The starting design is an antibody Fv that sits across a largely helical face of its target, a Rap1a immunity protein domain-containing protein from Paracoccaceae.

Starting design: VH: EVQLVQSGAEVKKPGASVKVSCKASGYTFTINTMHWVRQAPGQGLEWIGGIFPQLGRSFYRRKFQGRVTMTADTSTSTVYMELSSLRSEDTAVYYCARARLFPLPFDYWGQGTLVTVSS VL: DVQVTQSPSSLSASVGDRVTITCRSSESLLGSDGKNKLSWYLHKPGKAPQLLIYEASNRASGVPDRFSGSGSGTDFTLTISSLQPEDFATYYCQQSGITRSTFGQGTKVEIK

Target: MKIRFLAPAALALGLSATLPAHADLVIQGRAAQALQCSALLYMVSDELYSAGYISKGDLDWAQSAAVVMLDHVPGTDEQKAQAMVQRFQKIFATRSLPDLMKEFDKTAPWCKKNFL

Co-folded model of the target and the binder:
């Protein structure tokens, strides 16, 4: 089964930091975990602040931490911003706010330990 | 090359609403945020809120929650701010300003839109 | 909430003077990334605000060398080393979170 000598080309595109300017990064493994952590921390902290559960200082700390987690993600700042926006879209398309808060509570300690 | 061009001045009566537009060009609209800042006569700059245009998600200063709505049209690279239940103290110059997603402040600003609420 | 307070509220100075404006925050602005989330803007009547300094000490593109920023944590300073006629303006510090921000009340610099 020649499952895809095309797969080497797709894998190369997924691993290359030299992707075309309009092409999205394929992010896998530990980098994908960091991106998910970053996106959750970034968005959930703003929702918590808007709902009155955390202070502005907590919000600013959390969003700065989310940026630190992106040090584990390859690419330029512009490529990372695109990846974050795409992750935000996936999160909001697939999760309600209550589900997001549960996911945050479950995974935030792990995210902090592994990427801060 | 980055330009933010706002709609023209508005004169409104108390209790009305106003909708100000900000058309962006010269950068990737969908991966940046847009913010609104106002200055009333004799006052300082006041942040109102912002929007992630690609998400259509807005975040507002608590003072304006319930009176402000921010929307975006990604097909025209335009952000709108609507302020309702206008009062005389809402008389101000309203600015749109771009912020990058990663920690640059408001690096490009629109020319400003004067909104006058006559009472 | 984080409050940022500028001092002085206004000042008068002559062309060539060194001008110093301070900004004090109610909480540390040093982020988890080791960067201070503090910016400085210039605003003239009838014009859009202009970014001068970001991350406490970095000059924005095209900003003259006479503008400098310093400080960390809660105390920050904008310095104009030799005031020029075009520097007559109101100056604002900003605590800039990623999604949300707060401006200081402003410092009006009048040239005499």

H: and L: mark the binder's heavy and light chains, target residues have no prefix, and numbering is sequential along each chain. The heavy loops cover much of the stretch from D77 to F92, CDR-L3 lies against Y42, D46 and Q63, and CDR-L1 meets W61. All structures and binding effects here are computed predictions, not experimental findings.

## Design 1: CDR-H1 and CDR-H3

Suppose H:I31T + H:F102L were present. Would the Fv become a poorer binder? Yes, a far poorer one is predicted. H:I31 rests against E78, A81, Q82 and V85, while H:F102 lies among V67, L70, D77, K80 and A81. Both side chains shrink, but the variant cannot be placed reliably, leaving the cause open. The starting design remains the current lead.

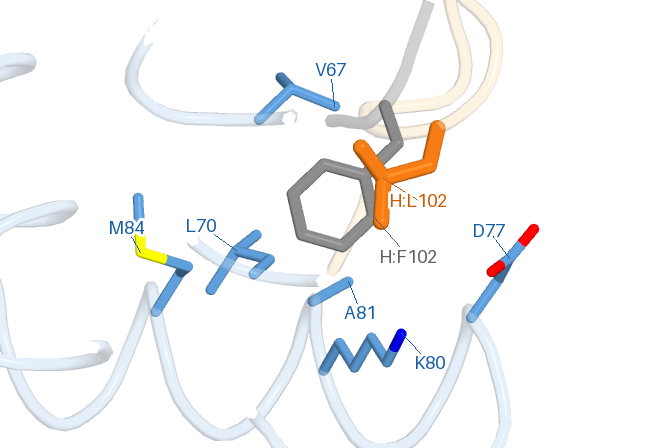
H:F102L is shown near V67, L70, K80 and A81, with the old side chain gray, the new one orange and target residues blue. The close-ups each come from a single predicted structure, whose polar contacts are dashed; a bond that most other predictions lack is treated as absent in the text.

## Design 2: CDR-H1 and CDR-L1

Does the H:T30E + L:D33N variant bind more tightly than the current lead? No, much less tightly, by prediction. H:T30 only grazes V85, and L:D33 skims S64 and V68. Such light contacts do not explain the drop, and the variant's position is uncertain.

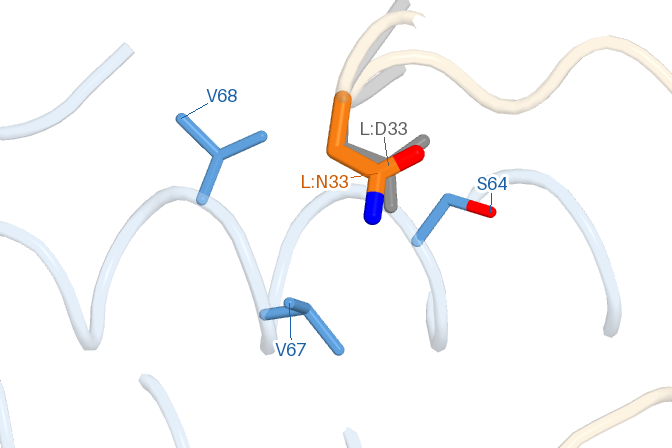
L:D33N is shown beside S64, V67 and V68.

## Design 3: Two arginines

Does H:R57V + L:R100F weaken binding? Yes, the predicted loss is large. H:R57 forms a salt bridge with E47, and L:R100 forms one with D46. No dependable pose emerges for the variant. Hydrophobic replacements probably leave these neighbouring acids without partners, though either edit could dominate.

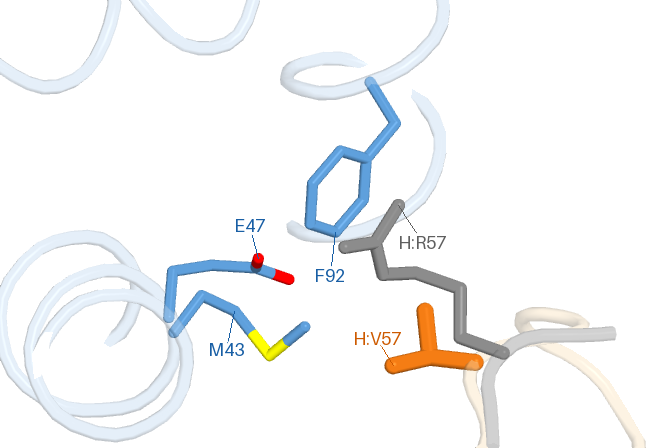
H:R57V is laid onto the earlier pose, near M43, E47 and F92.

## Design 4: CDR-H2 and CDR-L3

Does H:F59S + L:G97L improve binding, or is it a liability? It's a predicted liability. Both original residues make only faint contact, whereas H:S59 hydrogen-bonds to D46 and L:L97 presses against L59, D60 and Q63. Elsewhere, however, H:Q54 leaves Q89 and L:S32 loses its hydrogen bond to the W61 backbone. The local gains may come at the expense of the wider fit.

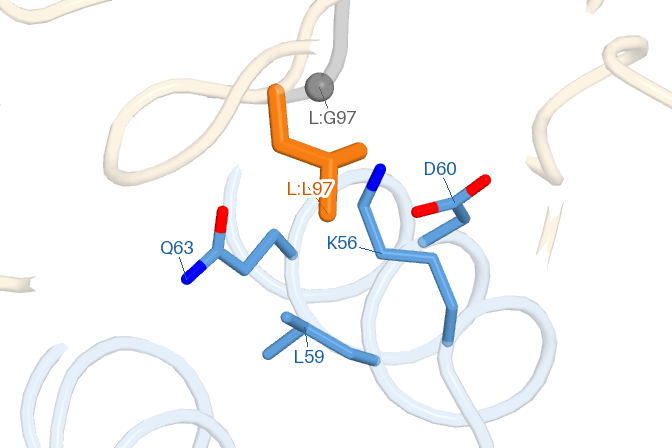
L:G97L is shown with K56, L59, D60 and Q63.

## Design 5: Two isoleucines

If you tried L:G31I + L:R100I, what would you anticipate for binding? A steep predicted decline. L:G31 only brushes S64, but L:R100 pairs with D46 and lies along Y49 and L59. The new contacts are uncertain. This arginine is also removed in design 3, which suggests that it matters, although neither design isolates it.

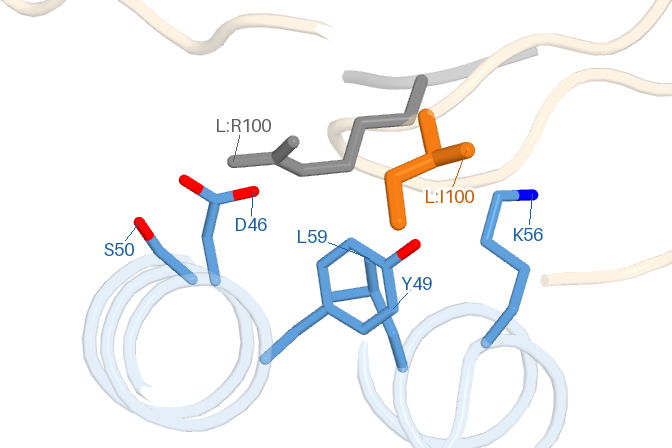
L:R100I is laid onto the earlier pose, near D46, Y49 and L59.

## Design 6: Proline out, proline in

If the current lead acquires H:P103R + L:S32P, which way does binding move? Upward, the prediction says. H:P103 has no steady contact, and H:R103 just reaches V67. L:P32 gives up serine's hydrogen bonds to W61 and nestles against that residue, still touching S64 and A65. The H:L101 backbone gains a hydrogen bond to Y42, while L:T99 loses one to D46.

Proline's nonpolar ring may suit the tryptophan, and either edit could reshape its loop. Both carry forward in the new current lead.

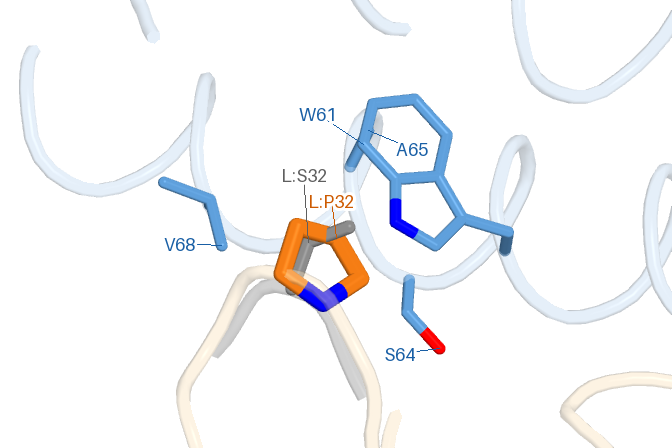
L:S32P is shown beside W61, S64 and A65.

## Design 7: Within CDR-H2

Suppose H:F52W + H:L55I were present. Would this be a poorer binder? Yes, it is predicted to be. H:F52 now only skims F88, while the larger H:W52 meets Y42, V85 and F88. H:I55 keeps leucine's contact with F88 but drops Q89. H:R57 gains a salt bridge to D46, and H:L101 loses its backbone bond to Y42. Making room for the new shapes may shift neighbouring loops unfavorably.

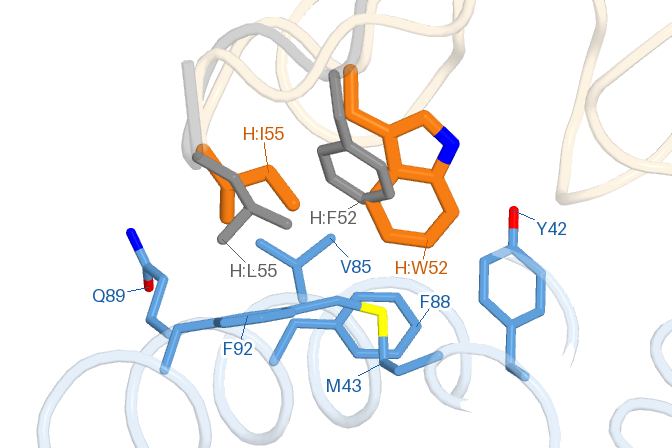
H:F52W + H:L55I is shown with Y42, V85, F88 and Q89.

## Design 8: CDR-L1 and CDR-L3

Does the L:P32R + L:G97S variant bind more tightly than the current lead? No, far less tightly, as modelled. L:P32 fits against W61, S64 and A65, and L:G97 lightly touches D60. A long, charged arginine may not suit proline's niche, or serine may strain CDR-L3, but there is no trustworthy pose to check.

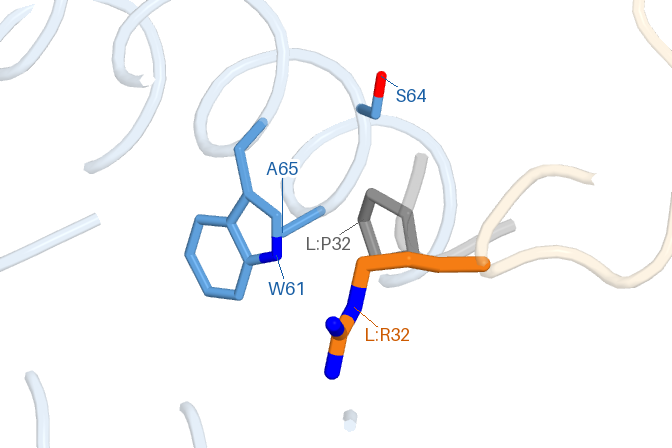
L:P32R is shown with W61, S64 and A65.

## Design 9: Lysine in, lysine out

Does H:L101K + L:K37H weaken binding? Yes, sharply, in the prediction. H:L101 touches A81 and bonds to Y42 through its backbone, whereas H:K101 forms a salt bridge with D77. L:H37 turns a faint contact with S64 into a hydrogen bond, and L:T99 regains its bond to D46. These polar gains may not repay the cost of putting a charge in leucine's nonpolar setting.

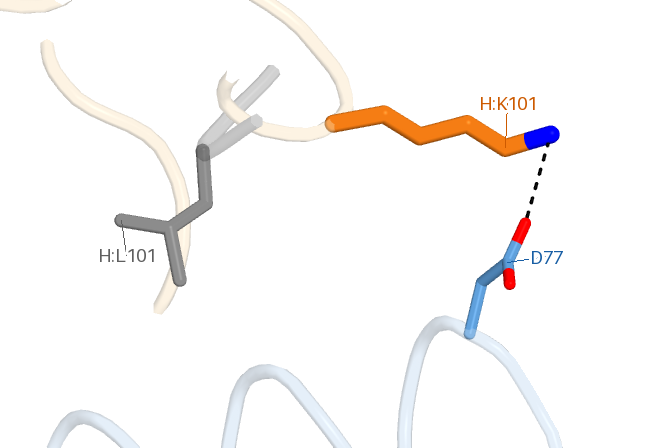
H:L101K is shown near D77, with the old binder laid onto the new pose.

## Design 10: CDR-H1 and CDR-H3 again

Does H:I31T + H:F102L improve binding in the current lead, or is it a liability? Neither; it's predicted to be about neutral. H:T31 keeps A81 and Q82, loses V85 and hydrogen-bonds to E78. H:L102 touches L70 and D77, where phenylalanine spans V67, L70, K80, A81 and M84. Gains elsewhere, including H:L101 against Y42 and L:D33 against V68, may compensate. The same pair fares far worse in design 1, so its effect appears to depend on the surrounding loops.

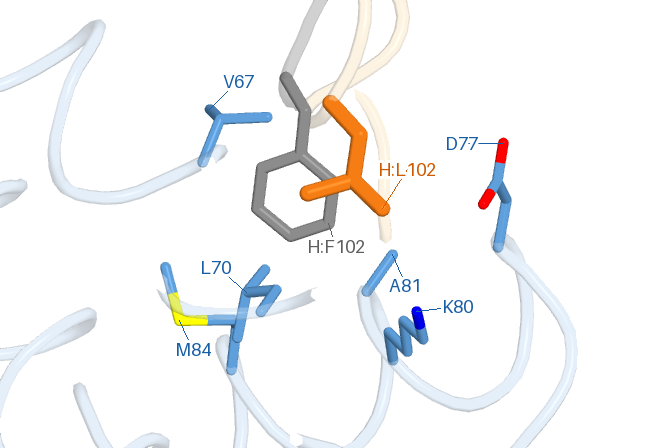
H:F102L is shown among V67, L70, D77 and M84.

## Design 11: Two lysines

If you tried H:R57K + L:L30K, what would you anticipate? Essentially no change in predicted binding. H:K57 preserves the salt bridge to E47 while leaning on M43 instead of F92. L:K30, like the leucine, only grazes W61. Positive charge near E47 may matter more than which side chain supplies it. The current lead stands.

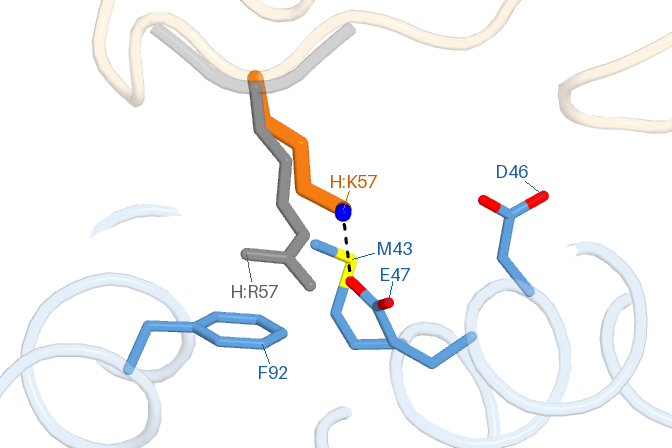
H:R57K is shown with M43, E47 and F92.

## Design 12: Tryptophan and aspartate

If the current lead acquires H:F52W + L:G97D, which way does binding move? Steeply downward, by prediction. H:F52 and L:G97 make marginal contact with F88 and D60 respectively, and the variant's placement is unresolved. Aspartate could repel D60, but designs with leucine or serine there also decline, so the loop may need glycine's flexibility. The tryptophan may contribute too.

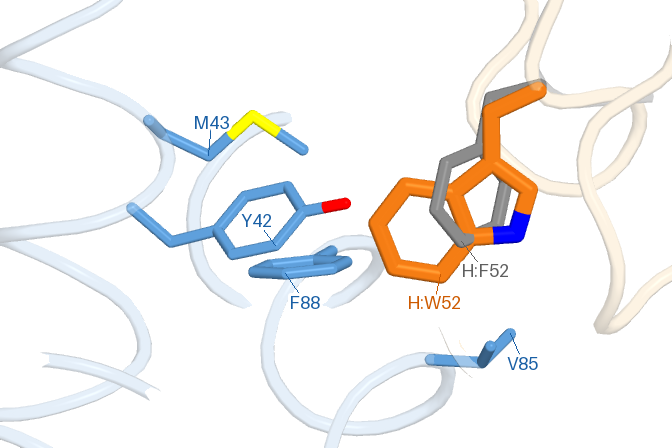
H:F52W is laid onto the earlier pose, near Y42, V85 and F88.

## Design 13: Valine and tyrosine

Suppose H:L55V + L:Q95Y were present. Would this be a poorer binder? Yes, a much poorer one is expected. H:L55 rests on F88 and Q89, and L:Q95 hydrogen-bonds to K56 and D60. A bulky tyrosine may be unable to reproduce the amide's bonds, though no reliable structure confirms this.

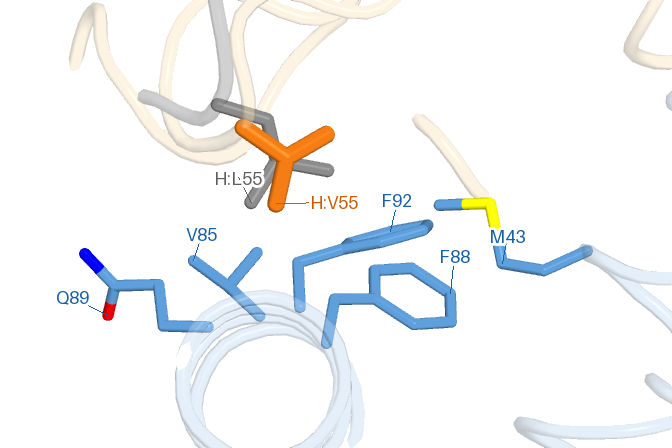
H:L55V is laid onto the earlier pose, near F88, Q89 and F92.

## Design 14: Smaller hydrophobic side chains

Does the H:L55V + H:F102L variant bind more tightly than the current lead? No, about as tightly, as computed. H:V55 keeps F88 and trades Q89 for F92. H:L102 retains V67, L70, K80 and A81 but loses M84. Both patches stay largely covered, and the tolerance of valine here points suspicion at L:Q95Y in design 13. The current lead is unchanged.

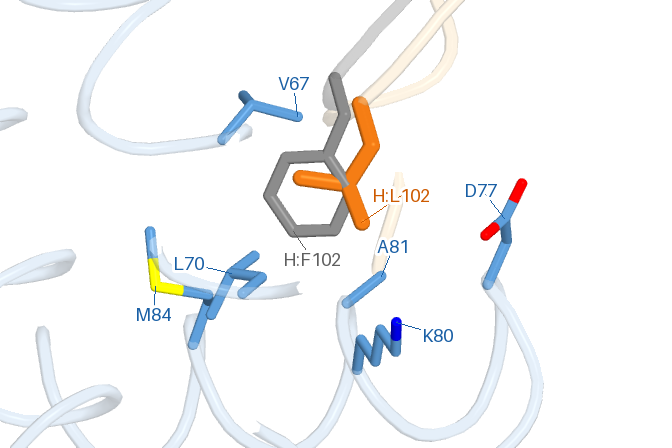
H:F102L is shown beside V67, L70, K80, A81 and M84.

## Design 15: Both CDR3 loops

Does H:F102L + L:I98Y weaken binding? No, it is predicted to strengthen it. H:L102 keeps L70, K80 and A81 but releases V67 and M84. L:Y98 retains isoleucine's contacts with Y42 and Q63 and extends to S64 and V67. L:T99 recovers its bond to D46 but loses some packing against Q63, and hydrogen bonds from H:L101 to Y42 and L:R100 to S50 disappear.

Tyrosine may fill space near V67 that the smaller leucine vacates, although neither edit is tested alone. Both carry forward in the new current lead.

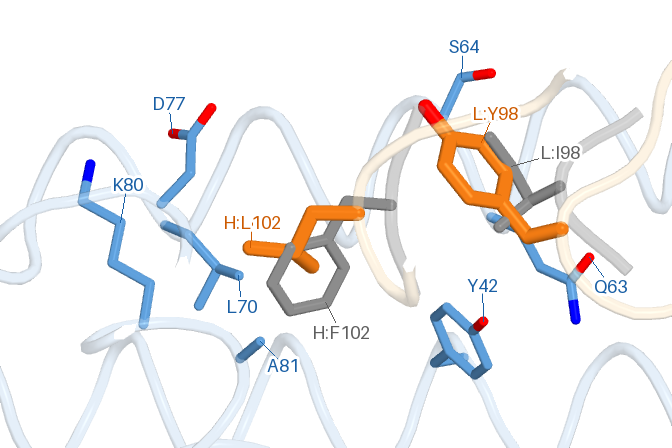
H:F102L + L:I98Y is shown with Y42, Q63, S64, L70, K80 and A81.

## Design 16: Within CDR-L3

Does L:Y98I + L:T99R improve binding, or is it a liability? It's a severe predicted liability. The first edit removes the ring that reaches S64 and V67. The second replaces a threonine that touches Y42 and hydrogen-bonds to D46 and Q63. The resulting pose is uncertain, but earlier leads accommodate L:I98, so crowding by arginine is a plausible cause.

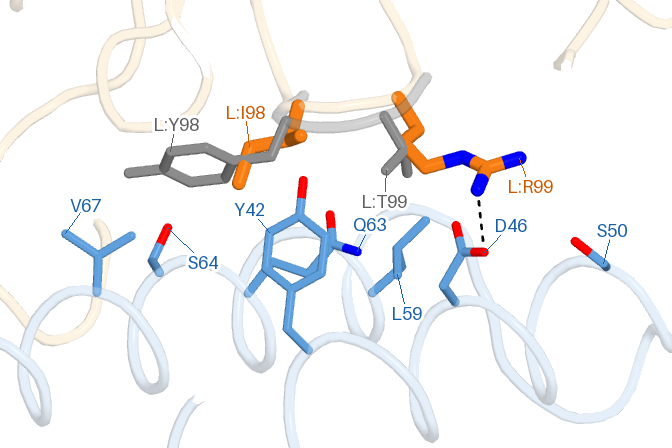
L:Y98I + L:T99R is shown near Y42, D46, Q63 and V67.

## Design 17: CDR-H2 and CDR-H3

If you tried H:L55I + H:L102H, what would you anticipate? A large decline in predicted binding. H:L55 meets F88 and Q89, and H:L102 meets L70, K80 and A81; their replacements cannot be located with confidence. Histidine may be too polar for its patch, but H:L55I also accompanies the decline in design 7.

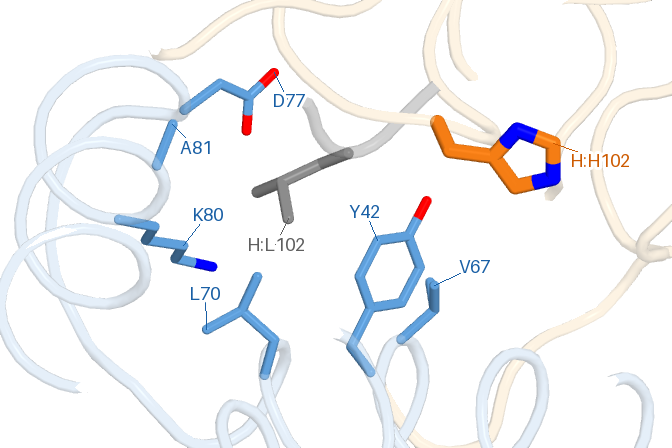
H:L102H is shown among L70, D77, K80 and A81.

## What does this target want?

The best design overall is design 15, which carries H:F102L + H:P103R + L:S32P + L:I98Y. It is predicted to bind far better than the start, with a confidently modelled interface.

Its sequence: VH: EVQLVQSGAEVKKPGASVKVSCKASGYTFTINTMHWVRQAPGQGLEWIGGIFPQLGRSFYRRKFQGRVTMTADTSTSTVYMELSSLRSEDTAVYYCARARLLRLPFDYWGQGTLVTVSS VL: DVQVTQSPSSLSASVGDRVTITCRSSESLLGPDGKNKLSWYLHKPGKAPQLLIYEASNRASGVPDRFSGSGSGTDFTLTISSLQPEDFATYYCQQSGYTRSTFGQGTKVEIK

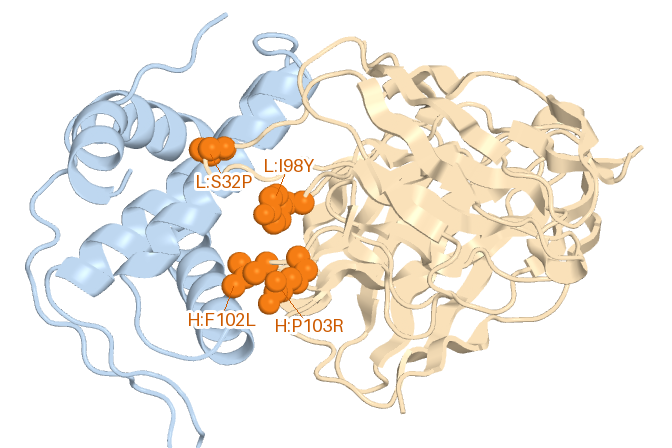
The final complex has the target in pale blue, the binder in pale orange and side chains that differ from the start as orange spheres.

The predictions favor positive side chains facing the target's acids: L:R100 at D46, arginine or lysine at H:57 beside E47, and H:R103, which pairs with D77 in the final model. They also favor nonpolar cover for the helices, with H:L55 at F88, H:L101 at A81, H:L102 at L70 and compact L:P32 at W61. In CDR-L3, the preferred arrangement has aromatic L:Y98 reaching from Y42 to V67, small polar L:T99 bonding to D46 and Q63, and L:Q95 bonding to D60.

The predictions disfavor designs that make the salt-bridging residues hydrophobic, put a positive charge at H:101 or L:32, or enlarge H:F52, L:Q95, L:G97 or L:T99. Because the edits come in pairs, each preference is an inference, and a new contact is best judged alongside what shifts elsewhere in the interface.